Tuning a minibinder against a YabP family protein

The target is a YabP family protein from Bacillota: MKRSQKEGLKSKFIEALDLPKDVVLDLPRVTVTGKIGVLIENHRGIIEYGPEKVSINTSIGLLVIRGEGLFIKYVLADEIFVEGKVRAVEFEE

The starting design is a minibinder of 85 residues: ESVYEAFRKAAKRVLKGKVKGLSLSELREKLLEIFEEVKKAFPGVSKKEQSSQAIKLAREMKKESGMSSDDFFKPFNEFIKEVQQ

The two are predicted to dock like this:
Amino acid sequence: MKRSQKEGLKSKFIEALDLPKDVVLDLPRVTVTGKIGVLIENHRGIIEYGPEKVSINTSIGLLVIRGEGLFIKYVLADEIFVEGKVRAVEFEE
Amino acid sequence: ESVYEAFRKAAKRVLKGKVKGLSLSELREKLLEIFEEVKKAFPGVSKKEQSSQAIKLAREMKKESGMSSDDFFKPFNEFIKEVQQ
Repeated sequence: MKRSQKEGLKSKFIEALDLPKDVVLDLPRVTVTGKIGVLIENHRGIIEYGPEKVSINTSIGLLVIRGEGLFIKYVLADEIFVEGKVRAVEFEE
Repeated sequence: ESVYEAFRKAAKRVLKGKVKGLSLSELREKLLEIFEEVKKAFPGVSKKEQSSQAIKLAREMKKESGMSSDDFFKPFNEFIKEVQQ
């Protein structure tokens, strides 16, 4: 199990051990706002993009967003925001 | 002229109406050329707005190219990293 999400104390321990922050904190953060939006942080790129399915690569597997009228509102190096009618958010292999 | 229309005009000019047959490295370079032209025209456009227009254009280019998602989004993902870093 990876370390828990960002806490100031755990961040300080990582820095004290001289570990690369990116390696230790490489977990994706997925924030679902109701059924209308999904924010994905710390992603590894777009794999598939369609109105019923958006697939995003992550360190722990393929993140699949299923729904209707899905569109990527924006994509940045560290975050992607998907809007539309969201039915499911799943991790696959 | 909207940022999106600027992206479309730059894409038309840089690609000369042709997406089919581009190699992966050519696709990445063409995206960079388009981005630079739009950035010159709209220097104050936010990273989010730039990426919003880039992904809209990418969806159209992918449709026209006939490329698999894998072949198309690899250079696109690299392009996004490059223009944001």

The site is made of two mostly β-strand stretches of the target, Gly45 to Tyr49 and Ile72 to Ala77. They offer aliphatic and aromatic side chains along with backbone groups that can form hydrogen bonds, and the binder meets them with its third and fourth helices. All structures and binding effects here are computed, not measured, and may be mistaken.

Round 1 tries Ser51→Phe in binder helix 3, and the variant ranks lower than the start. Ser51 rests against target Val75 and hydrogen-bonds to its backbone. With phenylalanine, no reliable binding pose emerges. The ring cannot make that bond and is probably too large for a position so close to the strand.

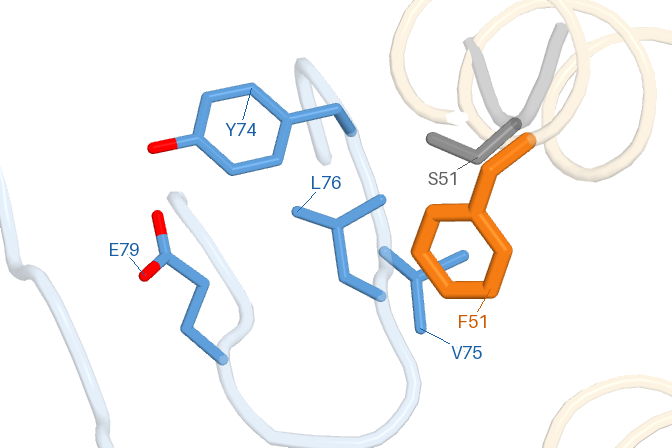
Ser51→Phe overlaid on the earlier pose, with the old side chain gray, the new one orange, and target residues including Tyr74, Val75 and Leu76 blue. Dashes in these pictures mark polar contacts in a single prediction; the description keeps to bonds found in a majority of the models.

In round 2, Ser51→Val/Gln84→Val is predicted to be deleterious. Valine is much smaller than phenylalanine but also lacks the serine hydroxyl, while the second mutation shortens a side chain that lies against target Leu76. The complex is too uncertain to show which change matters.

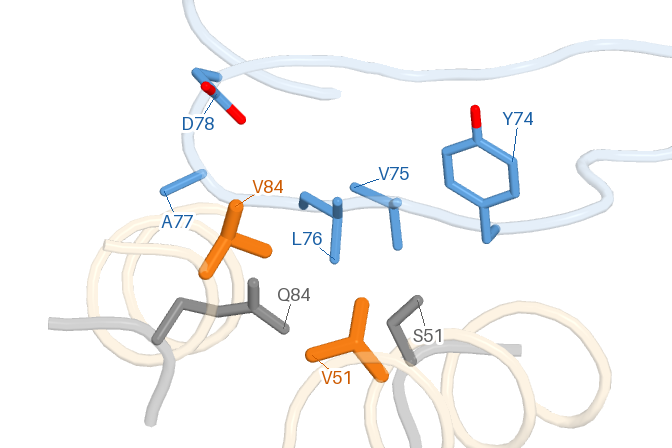
Ser51→Val/Gln84→Val superimposed on the earlier pose, beside target Tyr74 through Asp78.

Round 3 moves to helix 4 with Phe76→Leu/Ile80→Phe, which ranks worse. In the start, binder Phe76 touches target Ile46 and Val75, and binder Ile80 touches target Val75 and Leu76. Both positions stay hydrophobic, yet the variant cannot be placed with confidence, suggesting that shape matters here as well as oiliness.

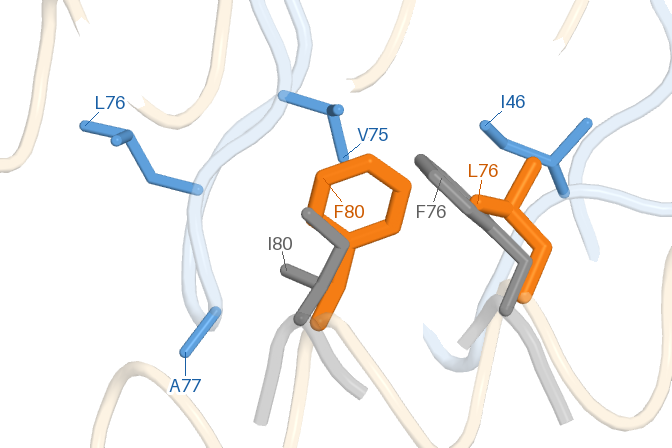
Phe76→Leu/Ile80→Phe on the earlier pose, with target Ile46, Val75, Leu76 and Ala77.

Round 4 makes Ile55→Met, and the predicted effect is negative. Binder Ile55 sits against target Tyr49 and Ile72. Methionine is longer and more flexible and may fit this patch less snugly, though there is no dependable pose to confirm that. The starting design remains the running best.

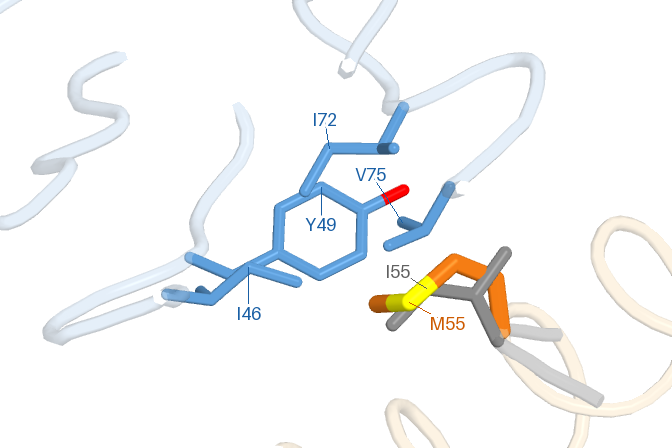
Ile55→Met with target Ile46, Tyr49, Ile72 and Val75.

With Ile55→Leu/Arg59→Gln, round 5 ranks higher. Leu55 keeps the contacts with target Tyr49 and Ile72 and also reaches target Val75. Gln59 lies against target Tyr49, as the arginine does, but carries no charge. Leucine branches one carbon farther from the backbone than isoleucine, which may suit this hydrophobic patch, but neither mutation is tested alone, so the credit belongs to the pair. Both are carried forward in the new running best.

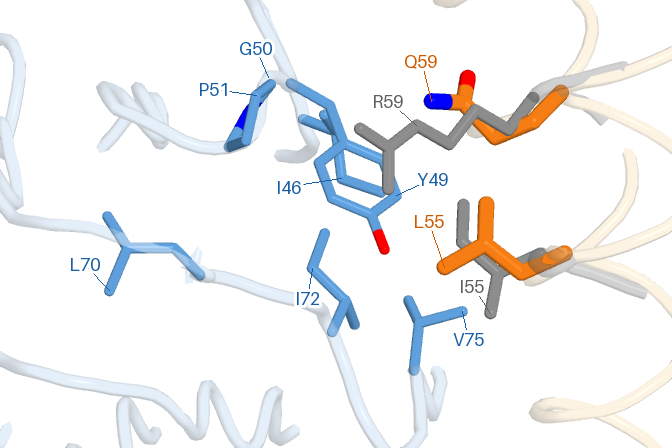
Ile55→Leu/Arg59→Gln among target residues including Ile46, Tyr49, Ile72 and Val75.

Round 6, Ser69→Tyr/Phe73→Val, ranks far worse than the running best. Binder Ser69 only grazes target Ile47 and Glu48, whereas binder Phe73 presses on target Ile46 and Tyr49. The variant finds no convincing pose. Valine probably leaves much of the ring's space empty, and tyrosine may crowd the neighboring strand; either could account for the drop.

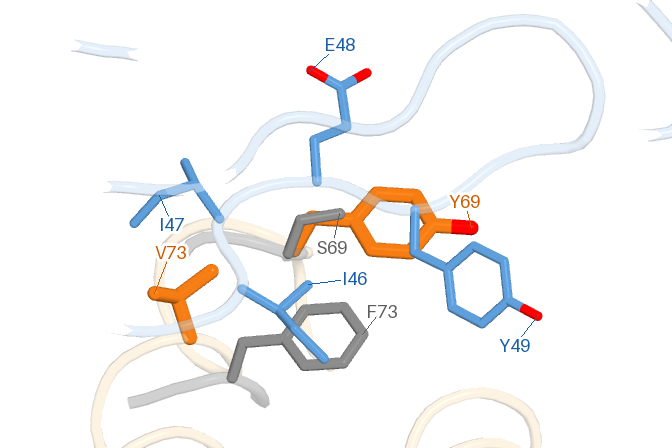
Ser69→Tyr/Phe73→Val overlaid on the earlier pose, facing target Ile46 through Tyr49.

Round 7 introduces Lys47→Leu/Lys81→Leu, which is predicted to be neutral. Binder Lys47 just brushes target Leu76, and binder Lys81 does the same with target Ala77. Each leucine makes fuller contact with the same partner, so added hydrophobic contact does not automatically improve a design. Neither mutation is kept.

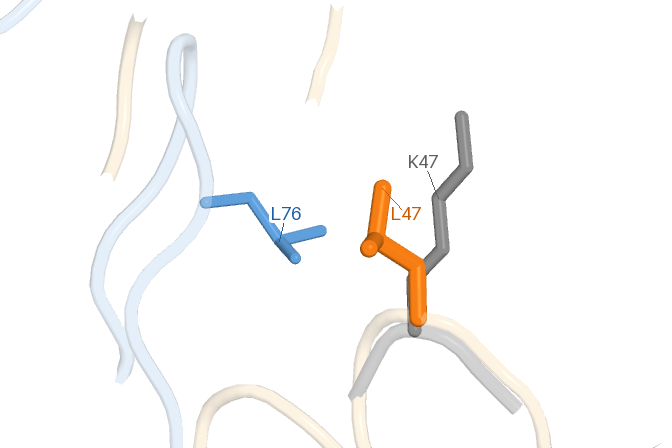
Lys47→Leu next to target Leu76.

In round 8, the Ile80→Phe variant is expected to be a much weaker binder. Isoleucine fits against target Val75 and Leu76, and with phenylalanine the binder's placement becomes uncertain. This isolates one of the mutations from round 3, now on a different background, and suggests that a broad, rigid ring does not fit here.

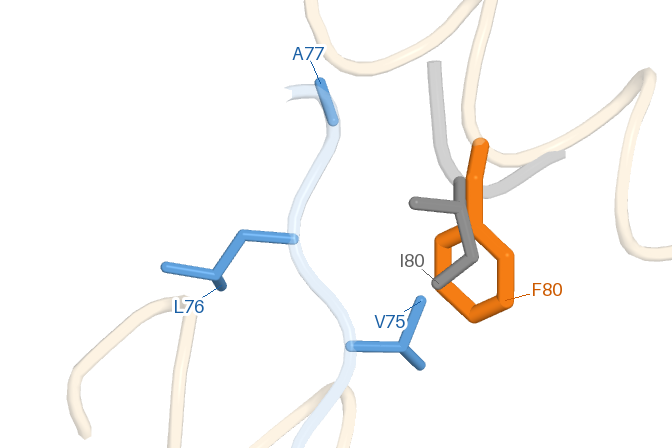
Ile80→Phe set on the earlier pose, near target Val75, Leu76 and Ala77.

Round 9 tests Phe79→Ala, and the predicted effect is strongly positive. Neither residue at this helix 4 position makes lasting contact with the target. Elsewhere, binder Phe76 loses its contacts with target Ile46 and Val75, so the contacts do not explain the gain. Removing a bulky ring may let the binder's helices settle differently, but that is conjecture. Ala79 joins Leu55 and Gln59 in the running best.

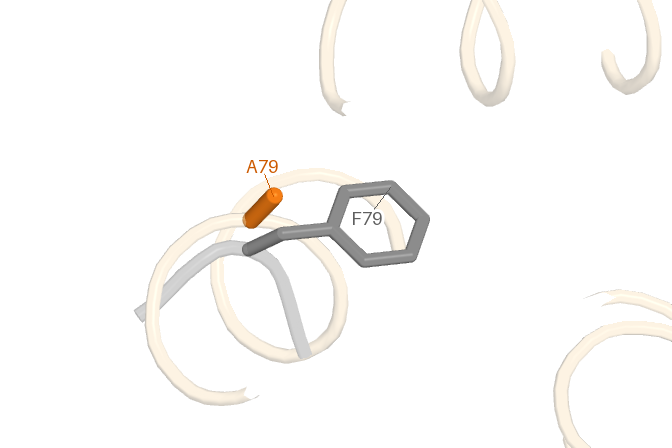
Phe79→Ala, with no target residue near enough to be drawn.

Ser69→Trp, in round 10, ranks far lower. Serine now rests on target Glu48, and tryptophan touches both that residue and target Tyr49. However, a hydrogen bond that the running best makes from binder Gln59 to the backbone of target Tyr49 disappears. The large indole may gain its contact by disturbing the fit nearby.

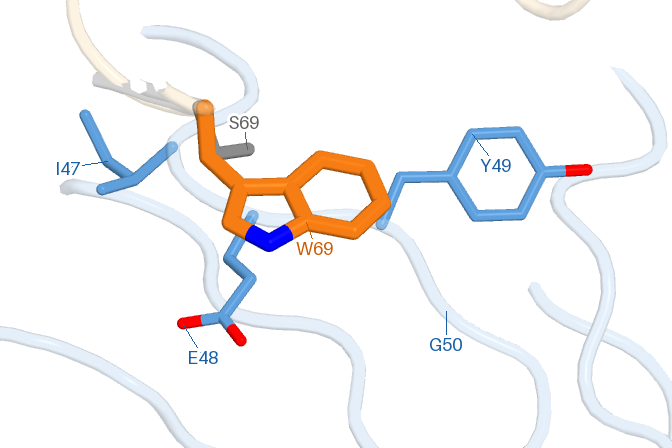
Ser69→Trp alongside target Ile47, Glu48, Tyr49 and Gly50.

Round 11 brings Lys48→Ser, predicted to be strongly deleterious. Binder Lys48 lies across target Tyr74 and Leu76, while serine reaches only the tyrosine. Binder Gln59 again loses its hydrogen bond. Lysine has a long hydrocarbon stem beneath its charge, and that stem probably supplies packing that serine cannot.

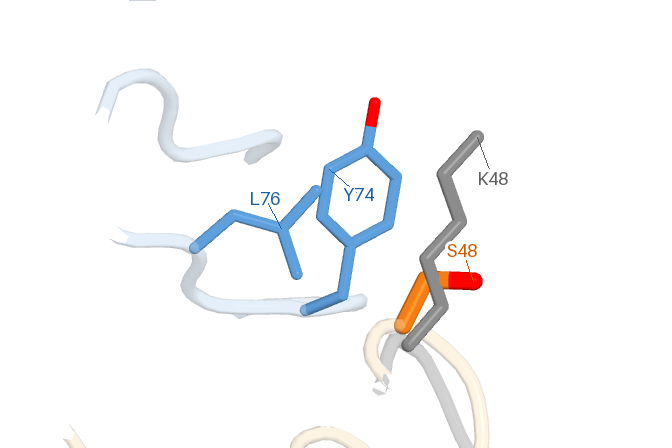
Lys48→Ser with target Tyr74 and Leu76.

In round 12, Phe73→Trp/Asn77→Tyr ranks worse. Trp73 retains the contacts with target Ile46 and Tyr49. Binder Asn77 sits on target Gly45 and hydrogen-bonds to the backbone of target Ile46; tyrosine instead touches target His43, Gly45 and Val75 and bonds to the backbone of target Ala77. Binder Leu55 gains contact with target Tyr74, but the bond from binder Gln59 is lost. The new contacts apparently fail to make up for the original hydrogen bonds, although the larger ring at position 73 could also be responsible.

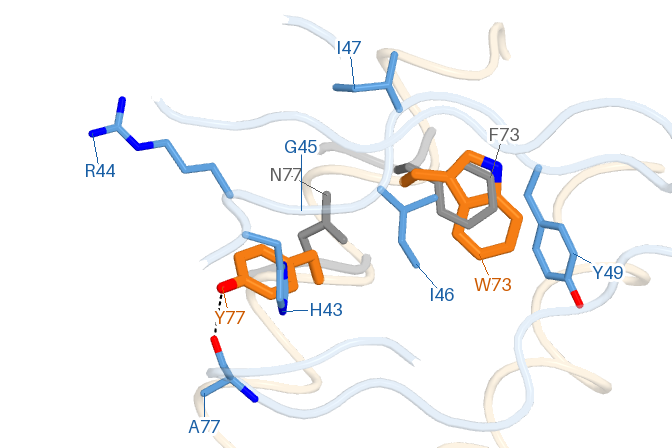
Phe73→Trp/Asn77→Tyr among target residues including His43, Gly45, Ile46, Tyr49 and Ala77.

For round 13, Phe73→Arg/Gln84→Val, the predicted effect is strongly negative. Arginine puts a charge where phenylalanine covers target Ile46 and Tyr49. Valine cannot keep the hydrogen bond that binder Gln84 makes to the backbone of target Val75 in the running best. Both are plausible costs, but the variant has no trustworthy pose and the two cannot be separated.

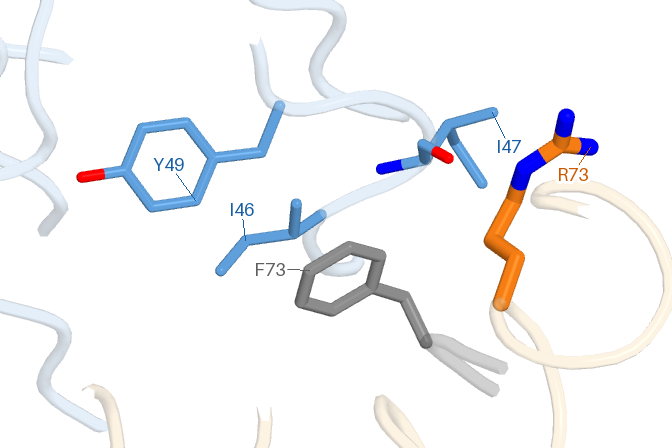
Phe73→Arg superimposed on the earlier pose, with target Ile46, Ile47 and Tyr49.

Round 14 makes Asn77→Met, and this variant is expected to be a weaker binder. Methionine touches target Gly45, Ile46 and Val75 but gives up the hydrogen bond to the Ile46 backbone. Other contacts shift too: binder Leu55 meets target Tyr74, and binder Asp70 forms a backbone-to-backbone bond with target Ile47, while binder Gln59 loses its bond and binder Ile80 leaves target Val75. Together with round 12, this suggests that a small amide suits position 77 better than a larger, greasier group.

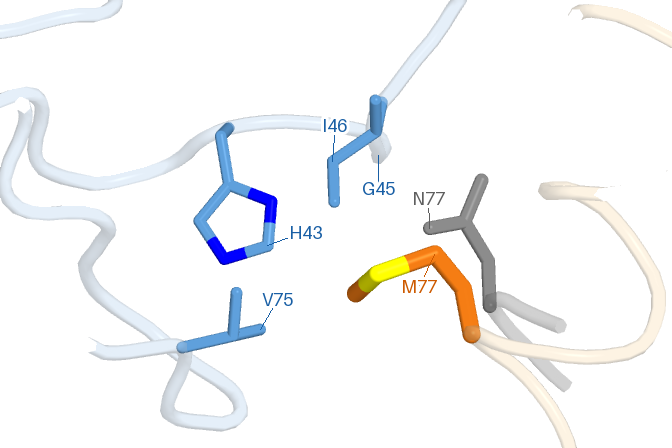
Asn77→Met near target His43, Gly45, Ile46 and Val75.

Leu55→Val/Asp70→Leu ranks lower in round 15. Val55 still touches target Tyr49 and Ile72, and Leu70 settles on target Ile47, which aspartate only skims. Binder Phe76 regains target Ile46, but binder Gln59 loses its hydrogen bond and binder Ile80 its contact with target Val75. Those losses may outweigh the gains, and either mutation could cause them.

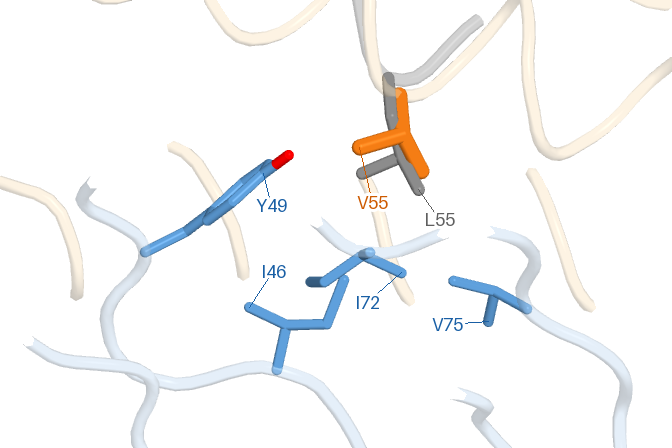
Leu55→Val facing target Ile46, Tyr49, Ile72 and Val75.

Round 16 combines Lys48→Glu/Ser51→Met and ranks far worse. Glutamate shortens the side chain lying over target Tyr74 and Leu76 and reverses its charge, while methionine removes the hydroxyl that bonds to target Val75. No well-defined complex results. The outcome agrees with earlier rounds at both positions without singling out either.

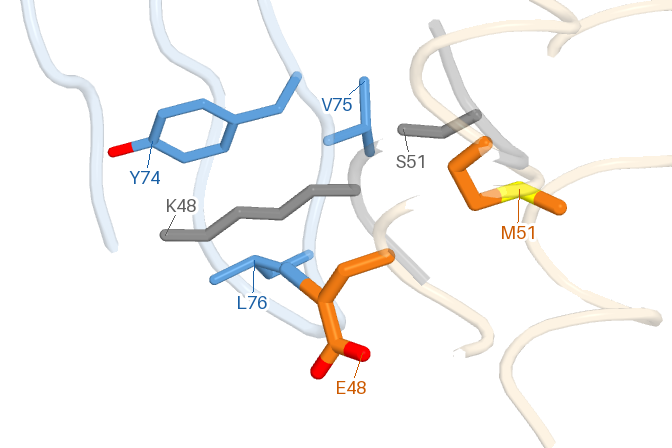
Lys48→Glu/Ser51→Met overlaid on the earlier pose, with target Tyr74, Val75 and Leu76.

The best design overall is that of round 9, carrying Ile55→Leu/Arg59→Gln/Phe79→Ala. It ranks far higher than the start, and its interface is predicted with confidence.

Its sequence is: ESVYEAFRKAAKRVLKGKVKGLSLSELREKLLEIFEEVKKAFPGVSKKEQSSQALKLAQEMKKESGMSSDDFFKPFNEAIKEVQQ

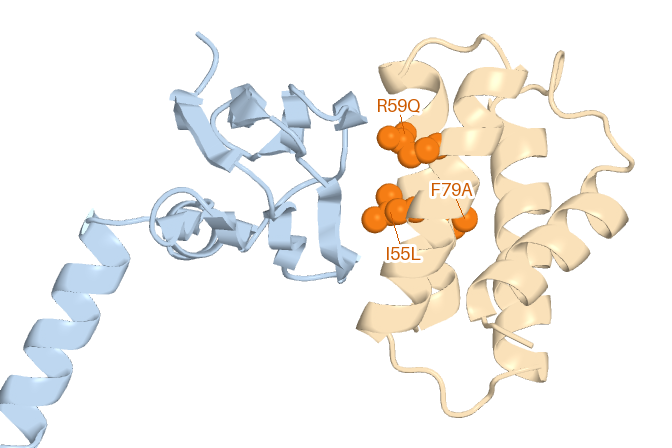
The whole final complex, with the target pale blue, the binder pale orange, and the side chains from Ile55→Leu/Arg59→Gln/Phe79→Ala as orange spheres.

Against this target, the predictions favor a binder whose polar side chains hydrogen-bond to the exposed backbone. Binder Ser51 and Gln84 bond to target Val75, binder Ser52 to target Lys73, binder Gln59 to target Tyr49, and binder Asn77 to target Ile46. Every variant that replaces Ser51, Asn77 or Gln84 ranks lower, although Gln84 changes only alongside other mutations and Ser52 is never varied.

Around those bonds, the predictions favor packing groups of particular shapes: a long lysine at binder position 48 over target Tyr74 and Leu76, leucine at 55 (paired with glutamine at 59) on target Tyr49 and Ile72, phenylalanine at 73 on target Ile46 and Tyr49, and isoleucine at 80 on target Val75. They also prefer a small serine at binder position 69 and, away from direct contact, alanine over phenylalanine at 79. They disfavor aromatic rings at binder positions 51, 69 and 80, a shortened side chain at 48, and extra hydrophobic contact that comes at the expense of the existing hydrogen bonds to the target's backbone.